The target was a relaxase/mobilisation nuclease domain-containing protein from Megasphaera, possibly a single domain of it: MSILKFVDRTPKTISQMYTYLTDPEKTDIGGIFGIGINPRMAVEEMNFAQLVYYRDKLEHPYIQIIFSFDKNLVLSLATLRKICMEIGYVLMPDERQVLGTIHYKETNHIHCHYILNYVGIQGNLYRQKYSVKYYKGKRLIT

The starting binder was a nanobody (VHH) of 113 residues: EVQLVESGGGVVQPGGSLRLSCVASRITFSTSSMAWYRQTPGNQRDWLATILSNGGLIYADSVKGRFTVSRDNAKNTVYLQMNSLRPEDTALYYCRDNNYAYWGQGTLVTVSS

Here is the predicted structure of the unmutated complex.
Amino acid sequence: MSILKFVDRTPKTISQMYTYLTDPEKTDIGGIFGIGINPRMAVEEMNFAQLVYYRDKLEHPYIQIIFSFDKNLVLSLATLRKICMEIGYVLMPDERQVLGTIHYKETNHIHCHYILNYVGIQGNLYRQKYSVKYYKGKRLIT
Amino acid sequence: EVQLVESGGGVVQPGGSLRLSCVASRITFSTSSMAWYRQTPGNQRDWLATILSNGGLIYADSVKGRFTVSRDNAKNTVYLQMNSLRPEDTALYYCRDNNYAYWGQGTLVTVSS
Repeated sequence: MSILKFVDRTPKTISQMYTYLTDPEKTDIGGIFGIGINPRMAVEEMNFAQLVYYRDKLEHPYIQIIFSFDKNLVLSLATLRKICMEIGYVLMPDERQVLGTIHYKETNHIHCHYILNYVGIQGNLYRQKYSVKYYKGKRLIT
Repeated sequence: EVQLVESGGGVVQPGGSLRLSCVASRITFSTSSMAWYRQTPGNQRDWLATILSNGGLIYADSVKGRFTVSRDNAKNTVYLQMNSLRPEDTALYYCRDNNYAYWGQGTLVTVSS
């Protein structure tokens, strides 16, 4: 059974979270993707989106969601990345920037961290649209 | 203390095949995630594949369709089957125990005519 978890915000900033999640021992360029951003510029682009809407001093600048695979997977990294990107579109409650980082190298389980900008494309703040139970009831189909 | 011993390396012509083995000792192998890496001189180790304790497998795009990873928990062994070998596959091949962060000494694969 795959596991979905909404995680408390630590570290406090998007920059600190980016550094933590892109550790080369856990992932590499092939495991990092963006929705509405260039993943290599994710910190700058997410902070800029917040600045444009005068939301650059948020105590909670991002939402972290972890999706963990609990199945026997026999996949290439490219296919896994594609699946994880599709999951990212399902997880976002509205159009917003998402950074995805797949941990697949030095890990005991395959999982993807989703960092959603707290500020949406329209300047709206994040509001969880569906419960974890709802997402578990939706088969995340690839 | 975990010890990992890779074997099965050698010299092979392009298009050839080799099977590498990695035997682990002094661990609960059945619960460990294992990985294969390779390294060429002057470069960092390149990740090739991760095999989870339940048999789940993620592999690098560069080896798609050519390399297969399997494990035998009864023998504390993980395997790398390499087919359709190319000169660029020439490297020192390592296994890694992801639970304990241990590396083997490596086994050399040379693909050359």

The site comprised two stretches of the target. One ran from loop residues K71 and N72 through the strand L73 to S76 and into a helix bearing L77, A78 and L80. The other was the loop from Y104 to I110. The nanobody's CDR2 lay along the strand, CDR1 and CDR3 met the second loop, and framework residues W47 and D61 also reached the target. Numbering is sequential along each chain, with no antibody scheme applied. All structures and outcomes here were computed, and none was checked by experiment. Each variant was compared with the template, meaning the best design up to that point.

The first variant was Y59D+R96K. In CDR2, Y59 had rested against target V74, L75 and S76 and formed backbone hydrogen bonds with L75 and L77, while R96 in CDR3 had made a salt bridge with target E106. The pair was predicted to weaken binding and was dropped. No reliable placement on the target emerged. Putting a small, charged side chain where an aromatic ring had covered the strand was a plausible cost, but this variant alone could not separate the two replacements.

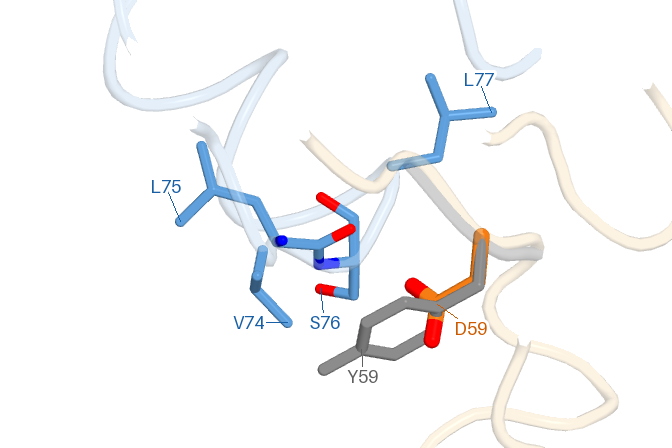
Y59D near target V74, L75, S76 and L77, with the variant laid onto the template's pose and, as in all close-ups, the old side chain gray, the new one orange and target residues blue. In every panel, a dashed line is a polar contact in that particular model; the description keeps to bonds found in a majority of the models.

R96K was then made alone, at the arginine that had lain against target E106 and paired with its charge. It was predicted to strengthen binding greatly, and this variant became the template. K96 kept the salt bridge, while binder S33 gained a hydrogen bond to target N108 and binder N98 gained one to the backbone of T107. Lysine's smaller charged tip may have let neighboring residues settle more closely on the loop. The result also pointed to Y59D as the liability in the earlier pair.

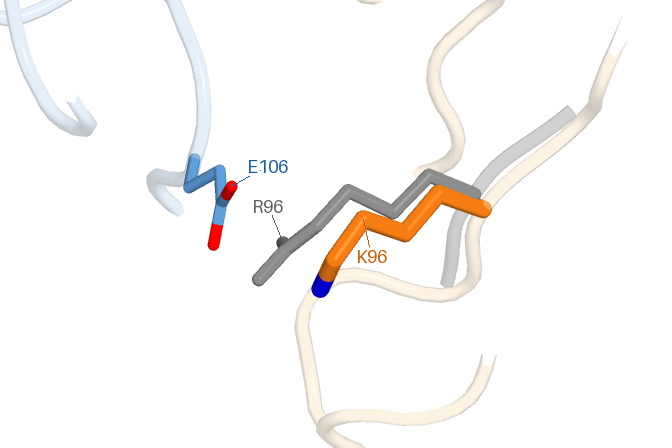
R96K beside target E106.

G56L+N98K changed both CDR2 and CDR3. G56 had only grazed target N72 and L73, whereas N98 had contacted E106 and hydrogen bonded to the backbone of K105 and T107. This variant underperformed by a wide margin in silico, and no dependable complex was modelled. Lysine could hardly reproduce the short amide's hydrogen bonds, and leucine added bulk close to the target, so either might have been responsible.

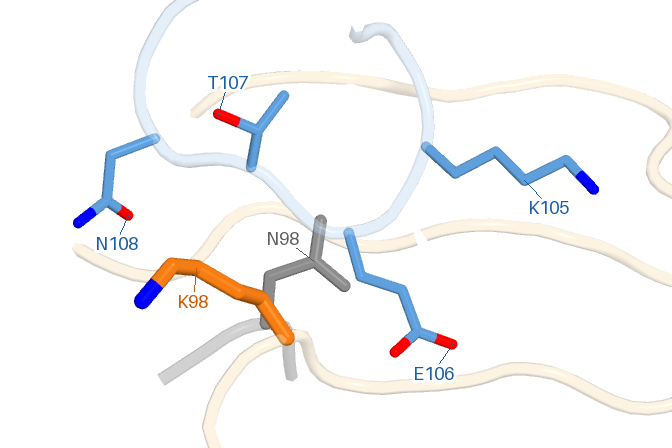
N98K with target K105, E106, T107 and N108.

G55T+I58V lay wholly within CDR2. G55 had made no consistent contact, and I58 had sat among target L75, L80 and I110. The combination was computed to be favorable, and both replacements entered the template. T55 still had no steady partner, and V58 retained L80 and I110. Valine kept a branched, nonpolar side chain on this hydrophobic patch, but the contacts did not explain the gain or show which replacement produced it.

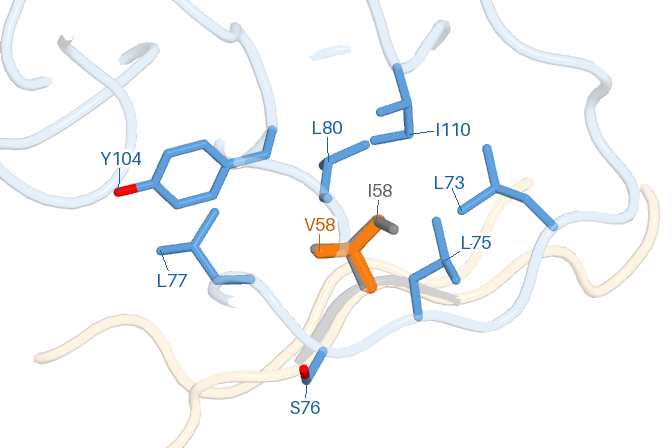
I58V among target L73, L75, S76, L77, L80, Y104 and I110.

Next came L57H+K96R. In CDR2, L57 had paired its backbone with target L73 and L75 and laid its side chain against V74, and K96 had held the salt bridge to E106. Binding was predicted to weaken sharply, with the nanobody's position left uncertain. Restoring arginine undid an earlier gain and probably contributed. The more polar histidine may also have been a poor partner for V74, although its effect was not isolated.

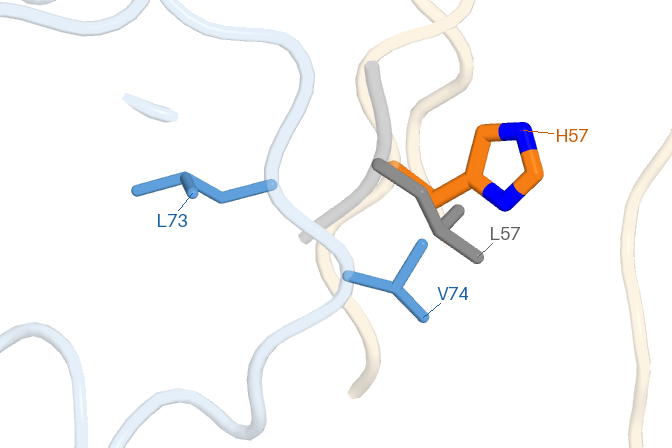
L57H next to target L73 and V74.

L57I exchanged the same leucine, which lay against target V74, for its isomer. The variant performed about as well as the template in silico and was not adopted. I57 preserved the backbone pairing and the V74 contact. Elsewhere, binder T55 gained a hydrogen bond to target N72 and framework K64 reached S76, while Y59 lost its packing against L75 and S76. These shifts may have roughly cancelled.

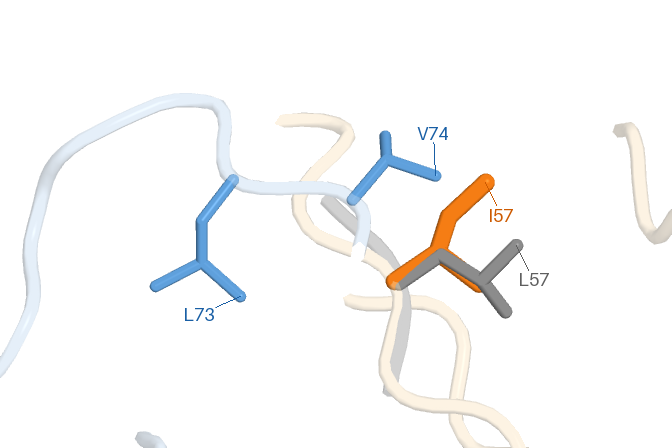
L57I next to target L73 and V74.

L57F put an aromatic ring in place of that leucine, beside target V74 and the backbone bonds to L73 and L75. The replacement was computed to be unfavorable, so leucine stayed. F57 made the same contacts, which left the loss unexplained. A broad, rigid ring possibly fitted against V74 less well than an aliphatic side chain did.

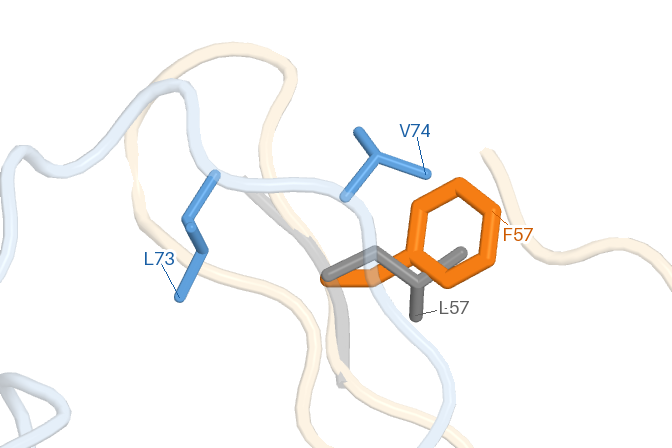
L57F next to target L73 and V74.

Y100R altered a CDR3 tyrosine that had been only marginally in contact with target E106. Predicted binding was essentially unchanged, and the template was kept. R100 was just as peripheral and formed no salt bridge. Binder S33 traded a hydrogen bond to target N108 for one to the T107 backbone, and N98 lost its own bond to T107. The added positive charge was apparently too poorly placed to exploit the glutamate.

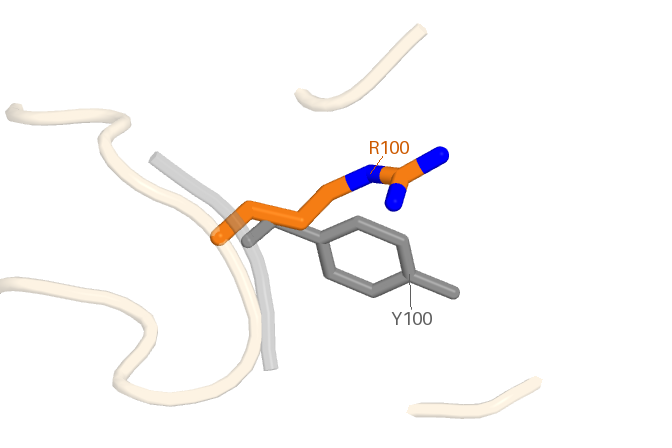
Y100R, with no target residue near enough to be drawn.

In S33Q+L57V, the CDR1 serine had nestled against target N108 and hydrogen bonded to it, and the leucine had covered V74. The pair was computed to be strongly unfavorable, and its docking could not be trusted. Glutamine may have been too long for the space beside the loop, or valine too short to cover V74 well. The two effects could not be told apart.

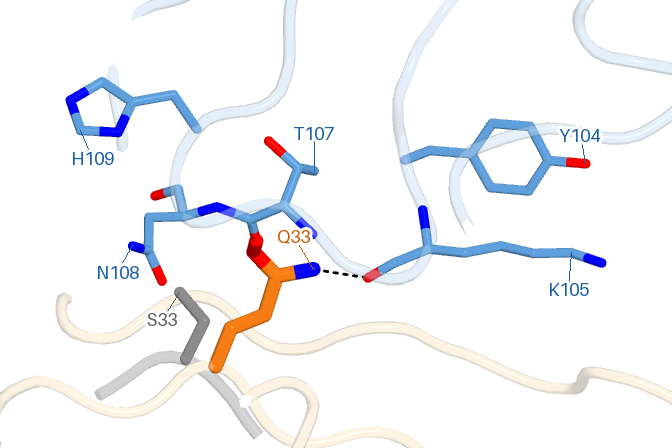
S33Q with target Y104, K105, T107, N108 and H109.

T50L+Y59L introduced leucine at two CDR2 positions. T50 had hydrogen bonded to the backbone of target Y104 and K105, and Y59 had run alongside V74 to L77. The variant fell far short of the template in silico and yielded no well-defined complex. Without a hydroxyl, L50 could not satisfy those backbone groups, and L59 lacked the flat ring that had rested on the strand. Either loss could have mattered.

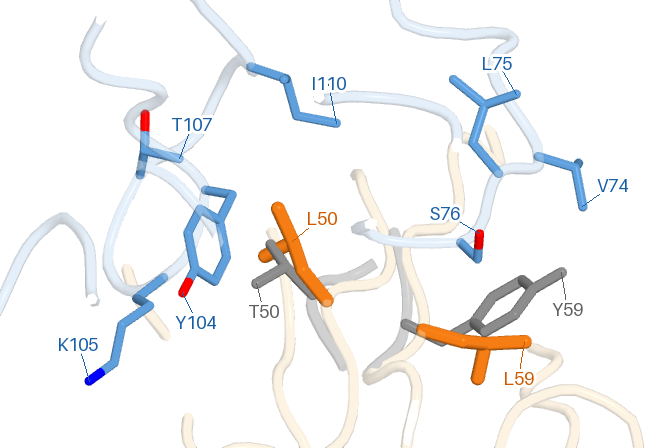
T50L and Y59L with target V74, L75, S76, Y104, K105, T107 and I110.

S33D+L57S returned to the serine bonded to target N108 and the leucine against V74. A large weakening of binding was predicted, and no credible arrangement was found. Aspartate brought a negative charge to a loop that already carried E106, and serine removed most of the nonpolar surface facing V74. Both were reasonable suspects.

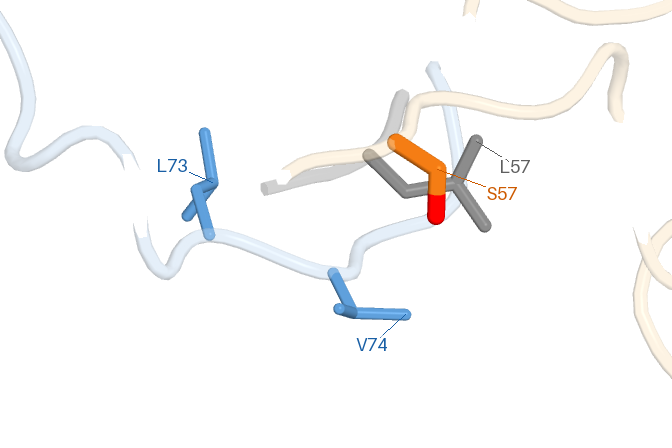
L57S next to target L73 and V74.

N54S+G56H changed the turn of CDR2, where N54 had hydrogen bonded to target N72 and G56 had brushed K71, N72 and L73. The computed effect was very unfavorable, with no settled binding geometry. Serine may have failed to reach N72, or the histidine ring may have crowded the turn. As with G56L, a second replacement obscured the effect of a large side chain at position 56.

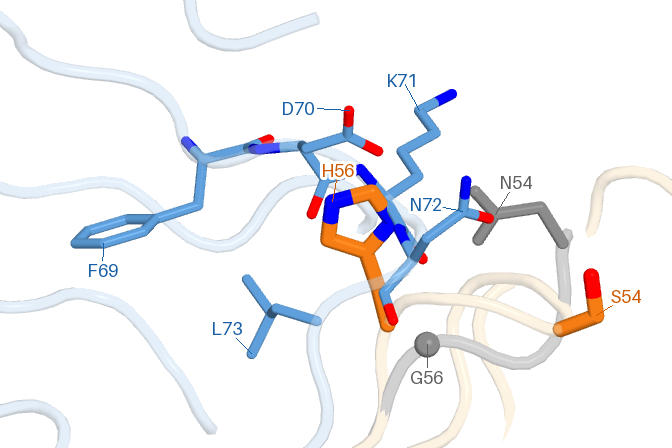
N54S and G56H near target F69, D70, K71, N72 and L73, with the variant laid onto the template's pose.

L52I+L57I converted two CDR2 leucines, of which L52 had touched target I110 and L57 had touched V74. This variant outperformed the template in silico and replaced it. I52 contacted K71 and N108 as well as I110, and I57 kept the contacts that leucine had made. Binder S53 gained a hydrogen bond to the K71 backbone and T55 gained one to N72. S33 switched its hydrogen bonding from N108 to the T107 backbone, and Y59 lost its packing against L75. Because L57I alone had been neutral on the same template, the gain probably depended on I52, which bridged both stretches of the site, perhaps with help from I57.

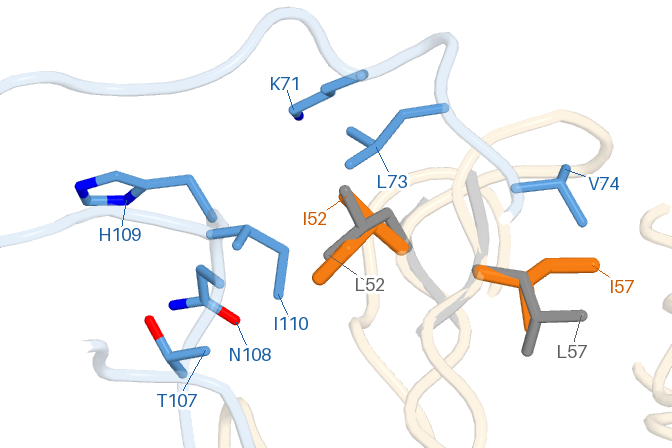
L52I and L57I with target K71, L73, V74, T107, N108, H109 and I110.

S33T+I57L followed. S33 had lain against target N108 and hydrogen bonded to the T107 backbone, while I57 had paired with the strand and contacted V74. The replacements were predicted to weaken binding substantially and were discarded. T33 bonded to the backbone of N108 instead, and L57 kept the strand contacts. Binder Y59 regained packing against L75 and S76, and N98 regained its bond to T107, but I52 lost N108, and T55 lost its packing against N72 and its backbone bond with L73. Leucine and isoleucine had earlier been interchangeable at 57, so threonine's extra methyl was the likelier cause, though leucine might have suited the newer template less well.

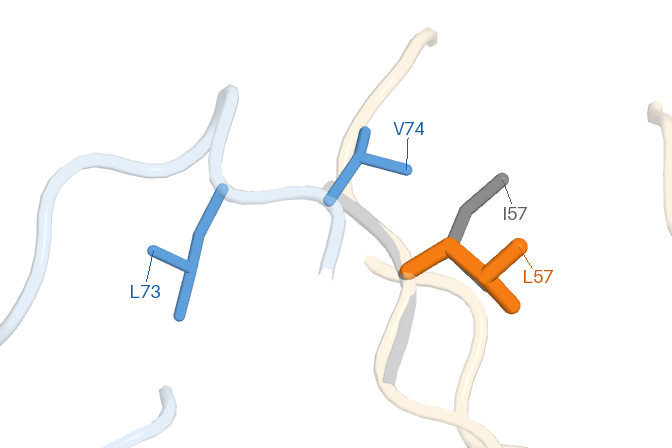
I57L next to target L73 and V74.

V58E replaced the valine that had been surrounded by target L75, L80 and I110. On its own, it underperformed severely in silico, and the nanobody could no longer be placed with any assurance. The probable reason was the cost of burying a carboxylate among nonpolar side chains that offered no compensating charge.

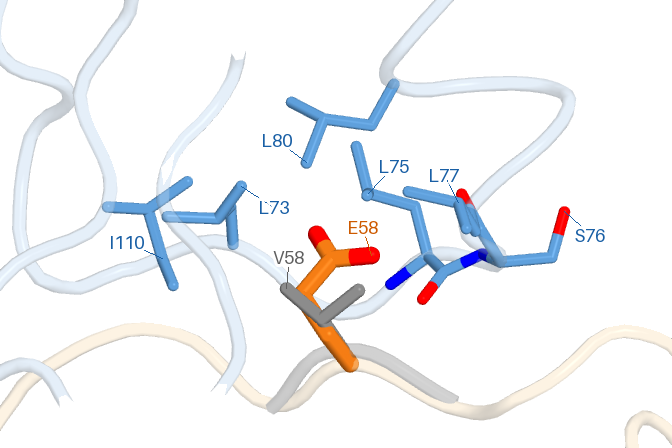
V58E among target L73, L75, S76, L77, L80 and I110, with the variant laid onto the template's pose.

In G56T+N99S, the glycine had made a backbone hydrogen bond with target K71, and the CDR3 asparagine had hydrogen bonded to N108. The pair was computed to be about neutral and was not carried forward. T56 only skimmed D70 to V74 and I110, and S99 kept just a faint contact with N108. Binder S33 gained a backbone bond to N108, W47 reached L77, and T55 exchanged its earlier hydrogen bond to N72 for a backbone pairing. I52 and S53 lost their contacts with K71. The interface seemed able to rearrange, so neither G56 nor N99 appeared indispensable.

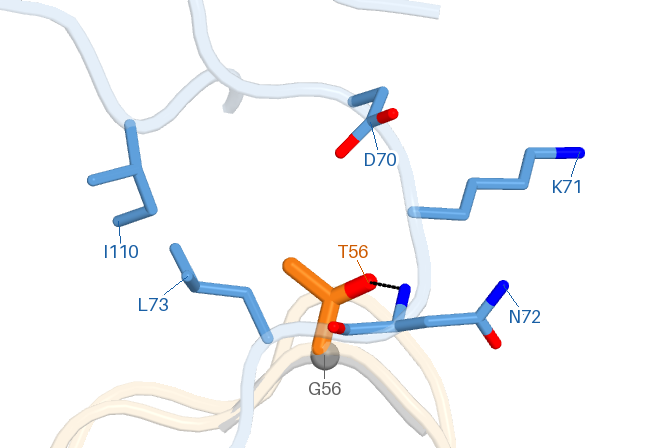
G56T with target D70, K71, N72, L73 and I110.

The best design overall carried L52I+G55T+L57I+I58V+R96K. It had a confidently modelled interface and far outperformed the starting nanobody in silico.

Its sequence was: EVQLVESGGGVVQPGGSLRLSCVASRITFSTSSMAWYRQTPGNQRDWLATIISNTGIVYADSVKGRFTVSRDNAKNTVYLQMNSLRPEDTALYYCKDNNYAYWGQGTLVTVSS

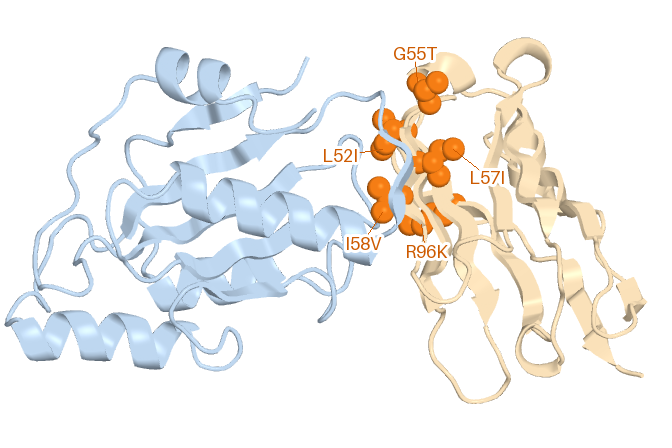
The whole final complex, with the target pale blue, the binder pale orange and the side chains that differ from the start shown as orange spheres.

Taken together, the predictions favored a CDR2 whose backbone, from position 55 to 59, paired with target K71 to L77, supported by modest nonpolar side chains. These were isoleucine at 52 between K71, N108 and I110, isoleucine or leucine at 57 against V74, and valine at 58 on the patch formed by L75, L80 and I110. Tyrosine at 59 was best left in place. Along the target's Y104 to I110 loop, the favored binder offered small hydrogen-bonding side chains at S33, T50 and N98, with lysine clearly preferred to arginine at 96 opposite E106. Framework W47, D61 and K64 added contacts but were never varied, while positions 99 and 100 appeared more tolerant.

The clearest things to avoid, by these predictions, were a negative charge at 58, phenylalanine at 57 and probably aspartate at 59. Replacing S33, T50, N54 or N98, placing a polar residue or valine at 57, and adding leucine or histidine at 56 also accompanied large predicted losses, but only in pairs, so each remained a weaker warning.